# An antibody Fv against Aeromonas 5-hydroxyisourate hydrolase

The binder covered a patch of strands, loops and short helices on Aeromonas 5-hydroxyisourate hydrolase. Its heavy chain (HC) lay against the strands, its light chain (LC) met a proline-containing stretch nearer the N-terminus, and both reached a charged loop. All structures and binding effects described here were computed, and none was measured in a laboratory.

Target sequence: MTVLTTATLLLAAGVANAADKTDASLLATDPYQLSSHVLDTSMGKGASSVEVKLFKAADDKSETWTLVDTQKTDSNGRIKTFLPREKGNAADKLGKYKLTFATGAYYQAQKKETFYPNVSVEFSISDNTHYHVPITLTQYGYSTYRGN

Starting Fv: VH: DVQLQESGPSLVKPSQTLSLTCSVTGDSMPLGKWSWIRKFPGNRLEYMGYVNDKGKTNYNPSLKSRISITRDTSKNQYYLDLNSVTTEDTATYYCANRPTDYWGQGTLVTVSA VL: DIVLTQSPATLSVTPGNSVSLSCRASQSIEYYLHWYQQKSHESPRLLIKYIKYLQSGIPSRFSGSGSGTDFTLSINSVETEDFGMYFCQQTDSSPWTFGGGTKLEIK

Residues are numbered sequentially along each chain, without an antibody numbering scheme. Each mutant was built on and compared with the baseline, the best design up to that point.

## The heavy chain against the strands

The first mutant combined HC Leu31Val and HC Arg98Leu. Leu31, in CDR-H1, had rested against target Lys56, Thr66 and Val68, with a backbone hydrogen bond to Leu67. Arg98, in CDR-H3, had formed a salt bridge with target Asp69. The pair was predicted to be very harmful, and no reliable pose emerged. Lost reach, lost charge or both could have been responsible.

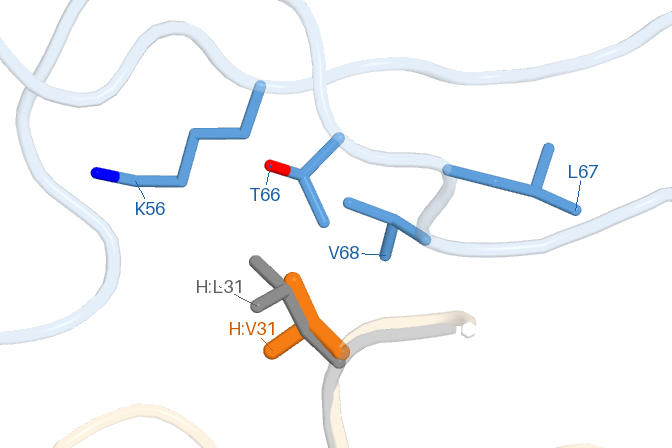
HC Leu31Val near target Lys56, Thr66, Leu67 and Val68, with the old side chain gray, the new one orange and target residues blue. Dashes in these pictures mark polar contacts in a single prediction; the text counts only contacts that most of the models share.

HC Leu31Thr and HC Arg98Lys altered the same strand contacts and salt bridge. This mutant was computed to be strongly unfavorable and could not be placed with confidence. Lysine kept the positive charge, so charge at position 98 was evidently not enough when position 31 was also shorter and more polar.

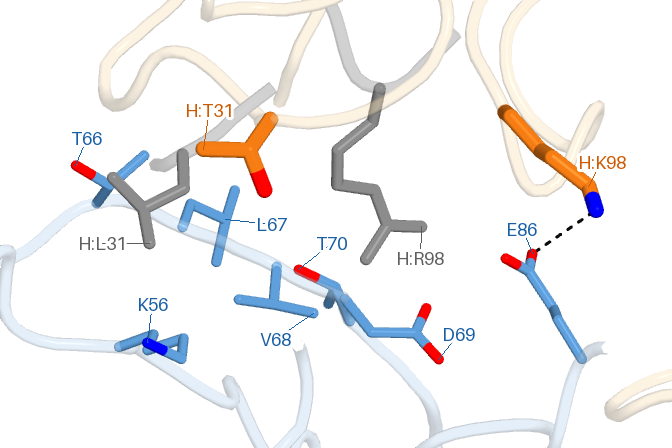
HC Leu31Thr and Arg98Lys near target Lys56, Val68, Asp69 and Glu86.

HC Gly32Phe put a ring on a CDR-H1 residue that had no lasting target contact. It was predicted to be harmful. Yet the ring met target Val68 and Asp69, and HC Arg98 gained a hydrogen bond to the backbone of target Thr81. These contacts did not explain the decline.

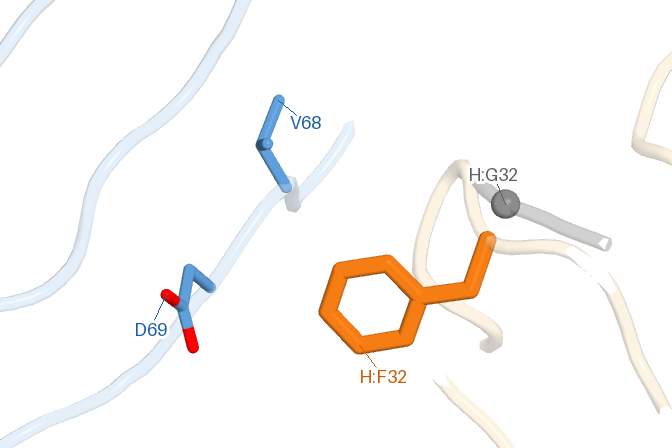
HC Gly32Phe beside target Val68 and Asp69.

## CDR-L2, CDR-L1 and the target loops

LC Lys52Glu reversed a charge in CDR-L2 at a position with no consistent hold on the target. The reversal was computed to be unfavorable, leaving the pose uncertain. No lost contact accounted for this, although charges can act at a distance.

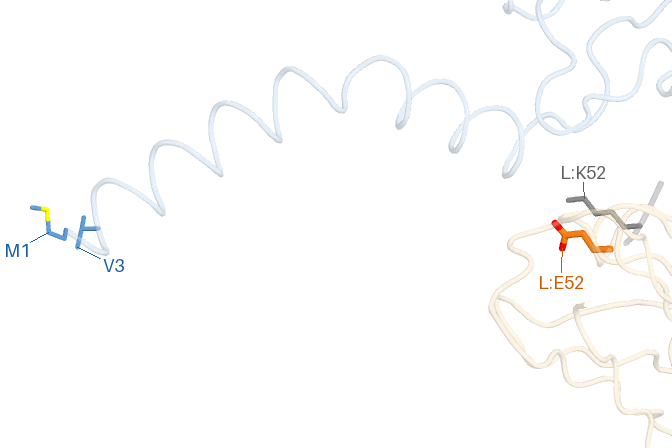
LC Lys52Glu with target Met1 and Val3.

LC Tyr32Leu replaced a CDR-L1 ring lying against target Leu27 and Lys87. The prediction was that this was harmful. Leucine reached both partners, but a flat ring may have covered lysine's long hydrocarbon stem better.

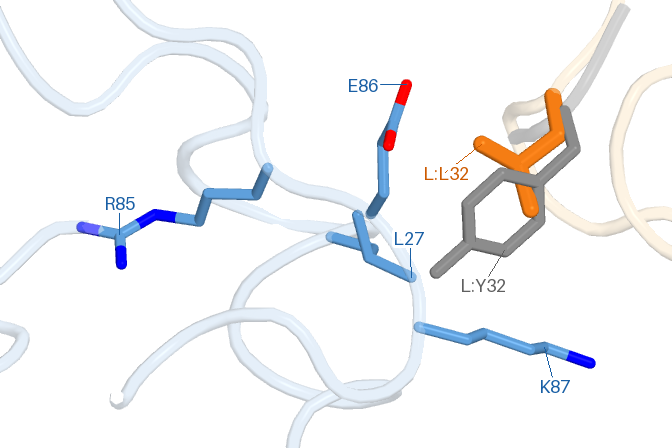
LC Tyr32Leu near target Leu27 and Lys87.

HC Met29Ile was paired with LC Tyr31Phe. Met29 had grazed target Thr66 and Leu67, while Tyr31 had leaned on target Ala28 and hydrogen-bonded to its backbone. The pair was predicted to be helpful, and this mutant became the baseline. The binder shifted, bringing Phe31 against target Thr29 and Pro31. Ile29 made no lasting contact, and HC Asp27 lost target Lys53 and Leu67. Removing the hydroxyl may have freed the ring to settle on proline, though neither edit was tested alone.

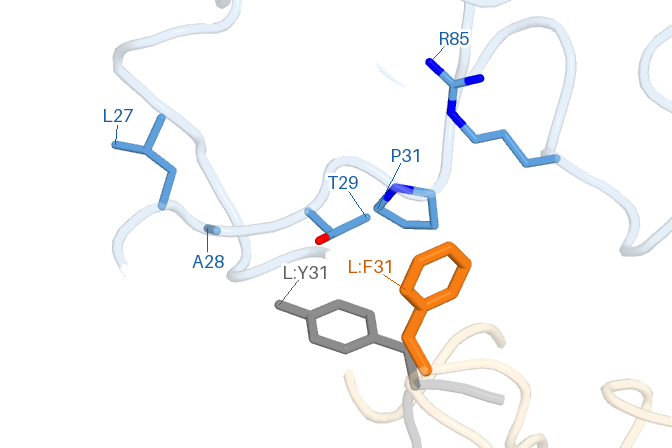
LC Tyr31Phe near target Ala28, Thr29 and Pro31.

LC Tyr32Glu put an acid in place of the ring, which now rested only on target Lys87. It was computed to be highly unfavorable, with no dependable pose. Glutamate could in principle pair with lysine, so the result suggested that the ring's surface mattered more than an opposite charge.

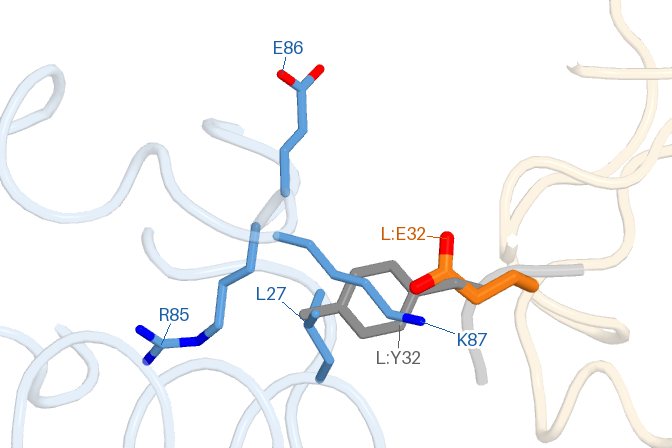
LC Tyr32Glu near target Arg85, Glu86 and Lys87.

LC Tyr32Gly removed that same ring, while LC Thr91Val changed a CDR-L3 residue that brushed target Lys87. Together they were predicted to be very harmful, and the binder found no clear position. Uncovering the lysine was a plausible cause, but valine's share was unknown.

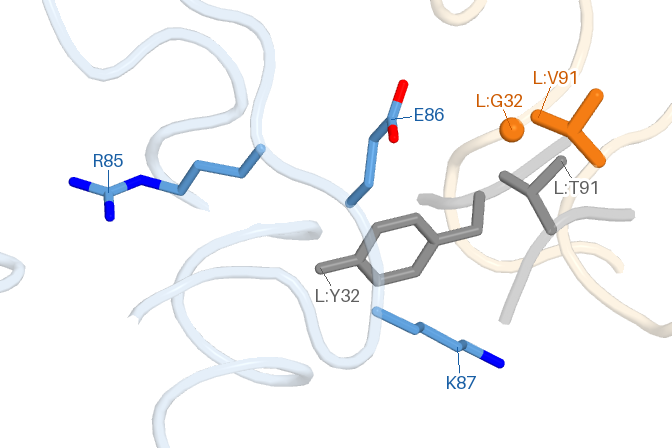
LC Tyr32Gly and Thr91Val near target Arg85, Glu86 and Lys87.

LC Phe31Leu exchanged the ring on target Thr29 and Pro31 for a branched side chain. The computed effect was strongly unfavorable, and the pose became unreliable. Hydrophobicity alone apparently could not replace an aromatic face against proline.

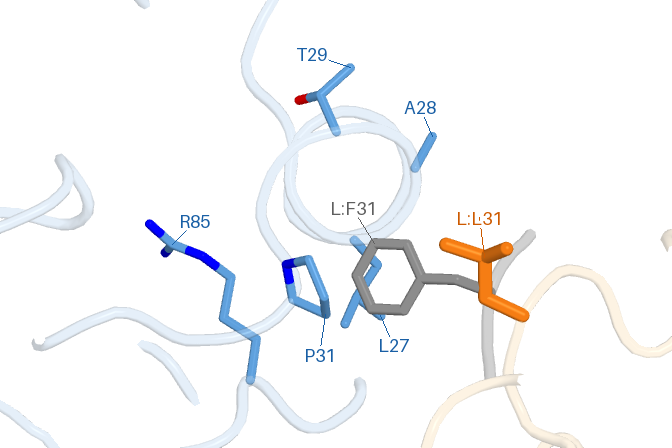
LC Phe31Leu near target Thr29 and Pro31.

The next mutant carried HC Tyr50Phe and LC Tyr50Ala. The HC tyrosine had only skimmed target Asn89. The LC tyrosine, in CDR-L2, had touched target Pro31, Tyr32 and Pro84 and hydrogen-bonded to the Arg85 backbone. This combination was predicted to be harmful. In a shifted pose, LC Ala50 reached only target Leu27, and HC Phe50 had no regular partner. HC Arg98 bridged to target Asp69, but HC Lys54 lost its salt bridge to target Asp92. Removing the well-connected LC ring was the likelier cause.

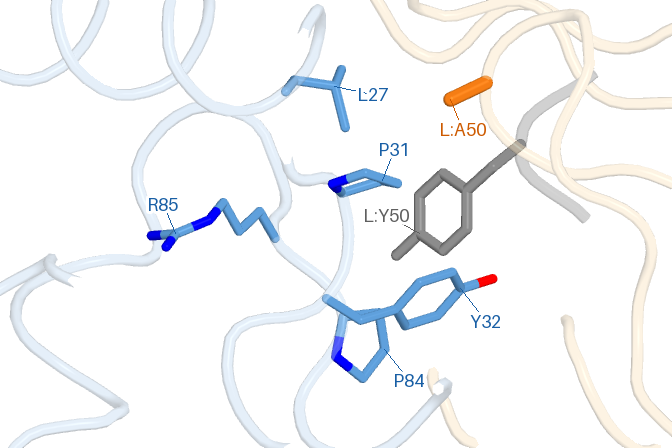
LC Tyr50Ala near target Pro31, Tyr32, Pro84 and Arg85.

LC Phe31Met offered target Thr29 and Pro31 a flexible chain in place of the ring. It was computed to be very unfavorable and gave no trustworthy pose. Like leucine, methionine lacked the rigid, flat face that this spot seemed to prefer.

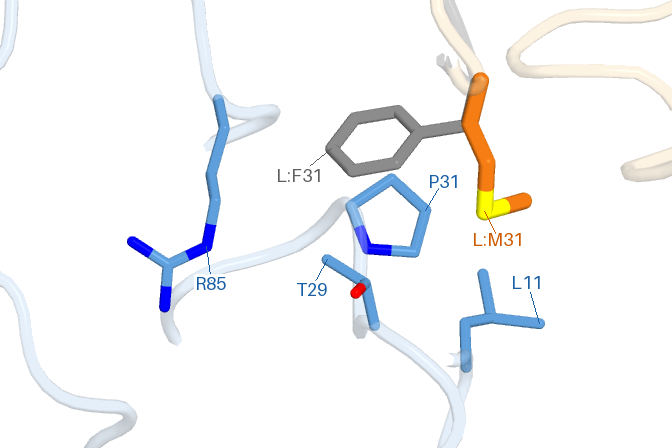
LC Phe31Met overlaid on the baseline pose, near target Thr29 and Pro31.

LC Tyr50Asp came with LC Asp92Ser. Tyr50 had spanned target Pro31, Tyr32, Pro84 and the Arg85 backbone, and LC Asp92, in CDR-L3, had formed a salt bridge with target Lys87. The edits were predicted to be severely harmful, with no convincing placement. Putting a charge among nonpolar rings and removing an ion pair could each have contributed.

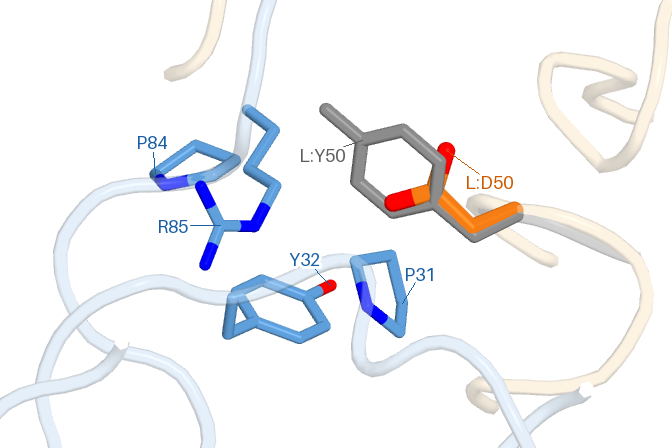
LC Tyr50Asp overlaid on the baseline pose, near target Pro31, Tyr32, Pro84 and Arg85.

## Both chains around the rim

HC Pro30Val changed a residue that lightly touched target Leu67 and Val68, and LC Tyr32Lys replaced the ring on target Lys87. This mutant was computed to be strongly unfavorable, and its pose was unresolved. Lysine facing lysine may have caused repulsion on top of the lost ring, though the HC edit could not be judged separately.

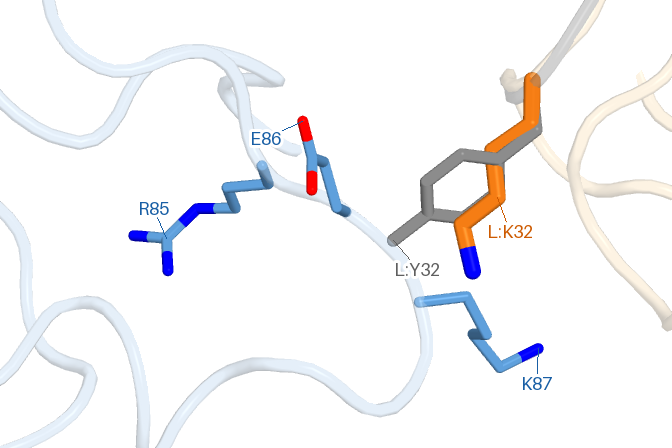
LC Tyr32Lys overlaid on the baseline pose, near target Arg85, Glu86 and Lys87.

HC Asn52Ile accompanied LC Tyr53Asp. Asn52, in CDR-H2, had grazed target Asp92, while Tyr53, in CDR-L2, had lain against target Pro31, Tyr32 and Thr81. The pair was predicted to be harmless, with no clear gain, so the baseline stayed. Asp53 touched and hydrogen-bonded to target Tyr32, Ile52 made no persistent contact, and HC Lys54 lost its bridge to target Asp92. The new hydrogen bond may have offset the losses.

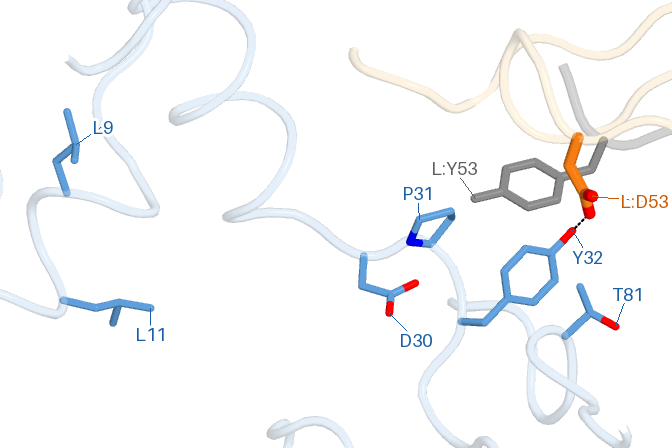
LC Tyr53Asp near target Pro31, Tyr32 and Thr81.

HC Ser28Thr enlarged a residue that brushed target Lys53 and Leu67, while LC Phe31Thr removed the ring from target Thr29 and Pro31. Their predicted effect was very harmful, and no pose was well supported. The earlier single edits at LC position 31 made the missing ring the main suspect.

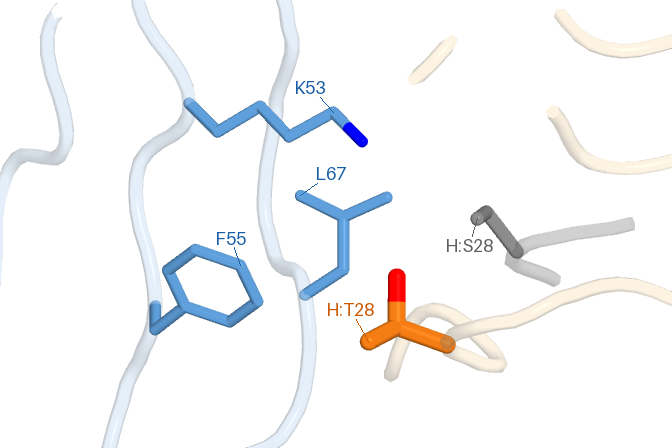
HC Ser28Thr near target Lys53, Phe55 and Leu67.

## CDR-H1 along the strands

HC Pro30Ile was combined with HC Gly32Phe. Pro30 had made glancing contact with target Leu67 and Val68, and Gly32 had no regular partner. The combination was computed to be favorable and was carried forward as the baseline. Phe32 lay against target Val68, while Ile30 made no lasting contact. HC Arg98 gained a hydrogen bond to the target Val68 backbone, and LC Phe31 reached target Ala28. HC Leu31 lost its backbone bond to target Leu67, and HC Pro99 left target Pro84. Gly32Phe alone had been predicted to be harmful, so replacing proline may have let the loop accommodate it, although the baseline had also changed since then.

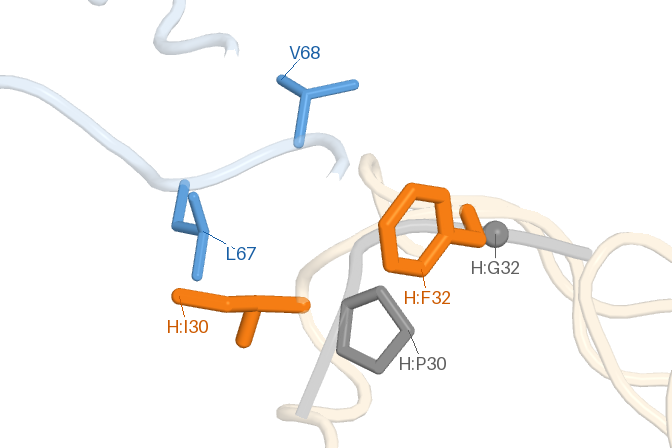
HC Pro30Ile and Gly32Phe near target Leu67 and Val68, with the earlier binder overlaid on the mutant's pose.

HC Phe32Leu trimmed the side chain resting on target Val68. This edit was predicted to be helpful, and it was kept. Leu32 itself held no steady contact, but HC Ile29 now reached target Val68, and HC Ile30 met target Lys56 and Thr66, while HC Leu31 lost Thr66. The smaller residue probably let its neighbors settle against the strands.

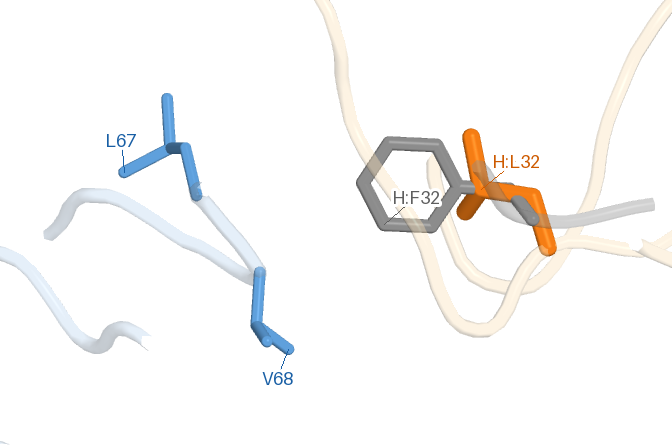
HC Phe32Leu near target Leu67 and Val68.

## What this target wants from a binder

That mutant was the best design overall, carrying HC Met29Ile, Pro30Ile and Gly32Leu with LC Tyr31Phe. It was computed to be far more favorable than the starting Fv, with a confidently modelled interface.

Final Fv: VH: DVQLQESGPSLVKPSQTLSLTCSVTGDSIILLKWSWIRKFPGNRLEYMGYVNDKGKTNYNPSLKSRISITRDTSKNQYYLDLNSVTTEDTATYYCANRPTDYWGQGTLVTVSA VL: DIVLTQSPATLSVTPGNSVSLSCRASQSIEFYLHWYQQKSHESPRLLIKYIKYLQSGIPSRFSGSGSGTDFTLSINSVETEDFGMYFCQQTDSSPWTFGGGTKLEIK

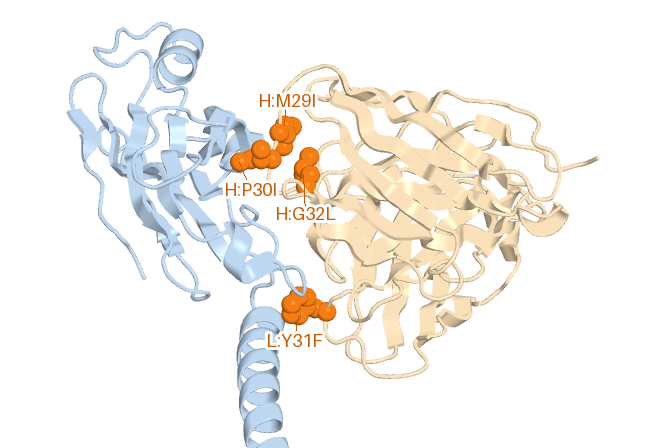
The final complex, with the target pale blue, the binder pale orange and side chains that differ from the start as orange spheres.

On the strands, the predictions favored branched hydrophobic residues. HC Ile29, Ile30 and Leu31 together covered target Lys56, Thr66, Leu67 and Val68, with Ile30 supplying the backbone hydrogen bond to Leu67. At HC position 32, leucine was preferred to phenylalanine in this loop.

On the LC side, they favored aromatic rings: Phe31 against target Leu27, Ala28 and Pro31, Tyr32 against target Lys87, and Tyr50 among target Pro31, Tyr32 and Pro84, bonded to the Arg85 backbone. LC Tyr53 appeared more replaceable.

Salt bridges completed the modelled interface, joining HC Lys33 and Arg98 to target Glu86, HC Lys54 to target Asp92, and LC Asp92 to target Lys87, though none was tested alone. The predictions argued against changing HC Leu31 and Arg98 together, against reversing the charge of LC Lys52, and most consistently against giving up the rings at LC positions 31, 32 and 50.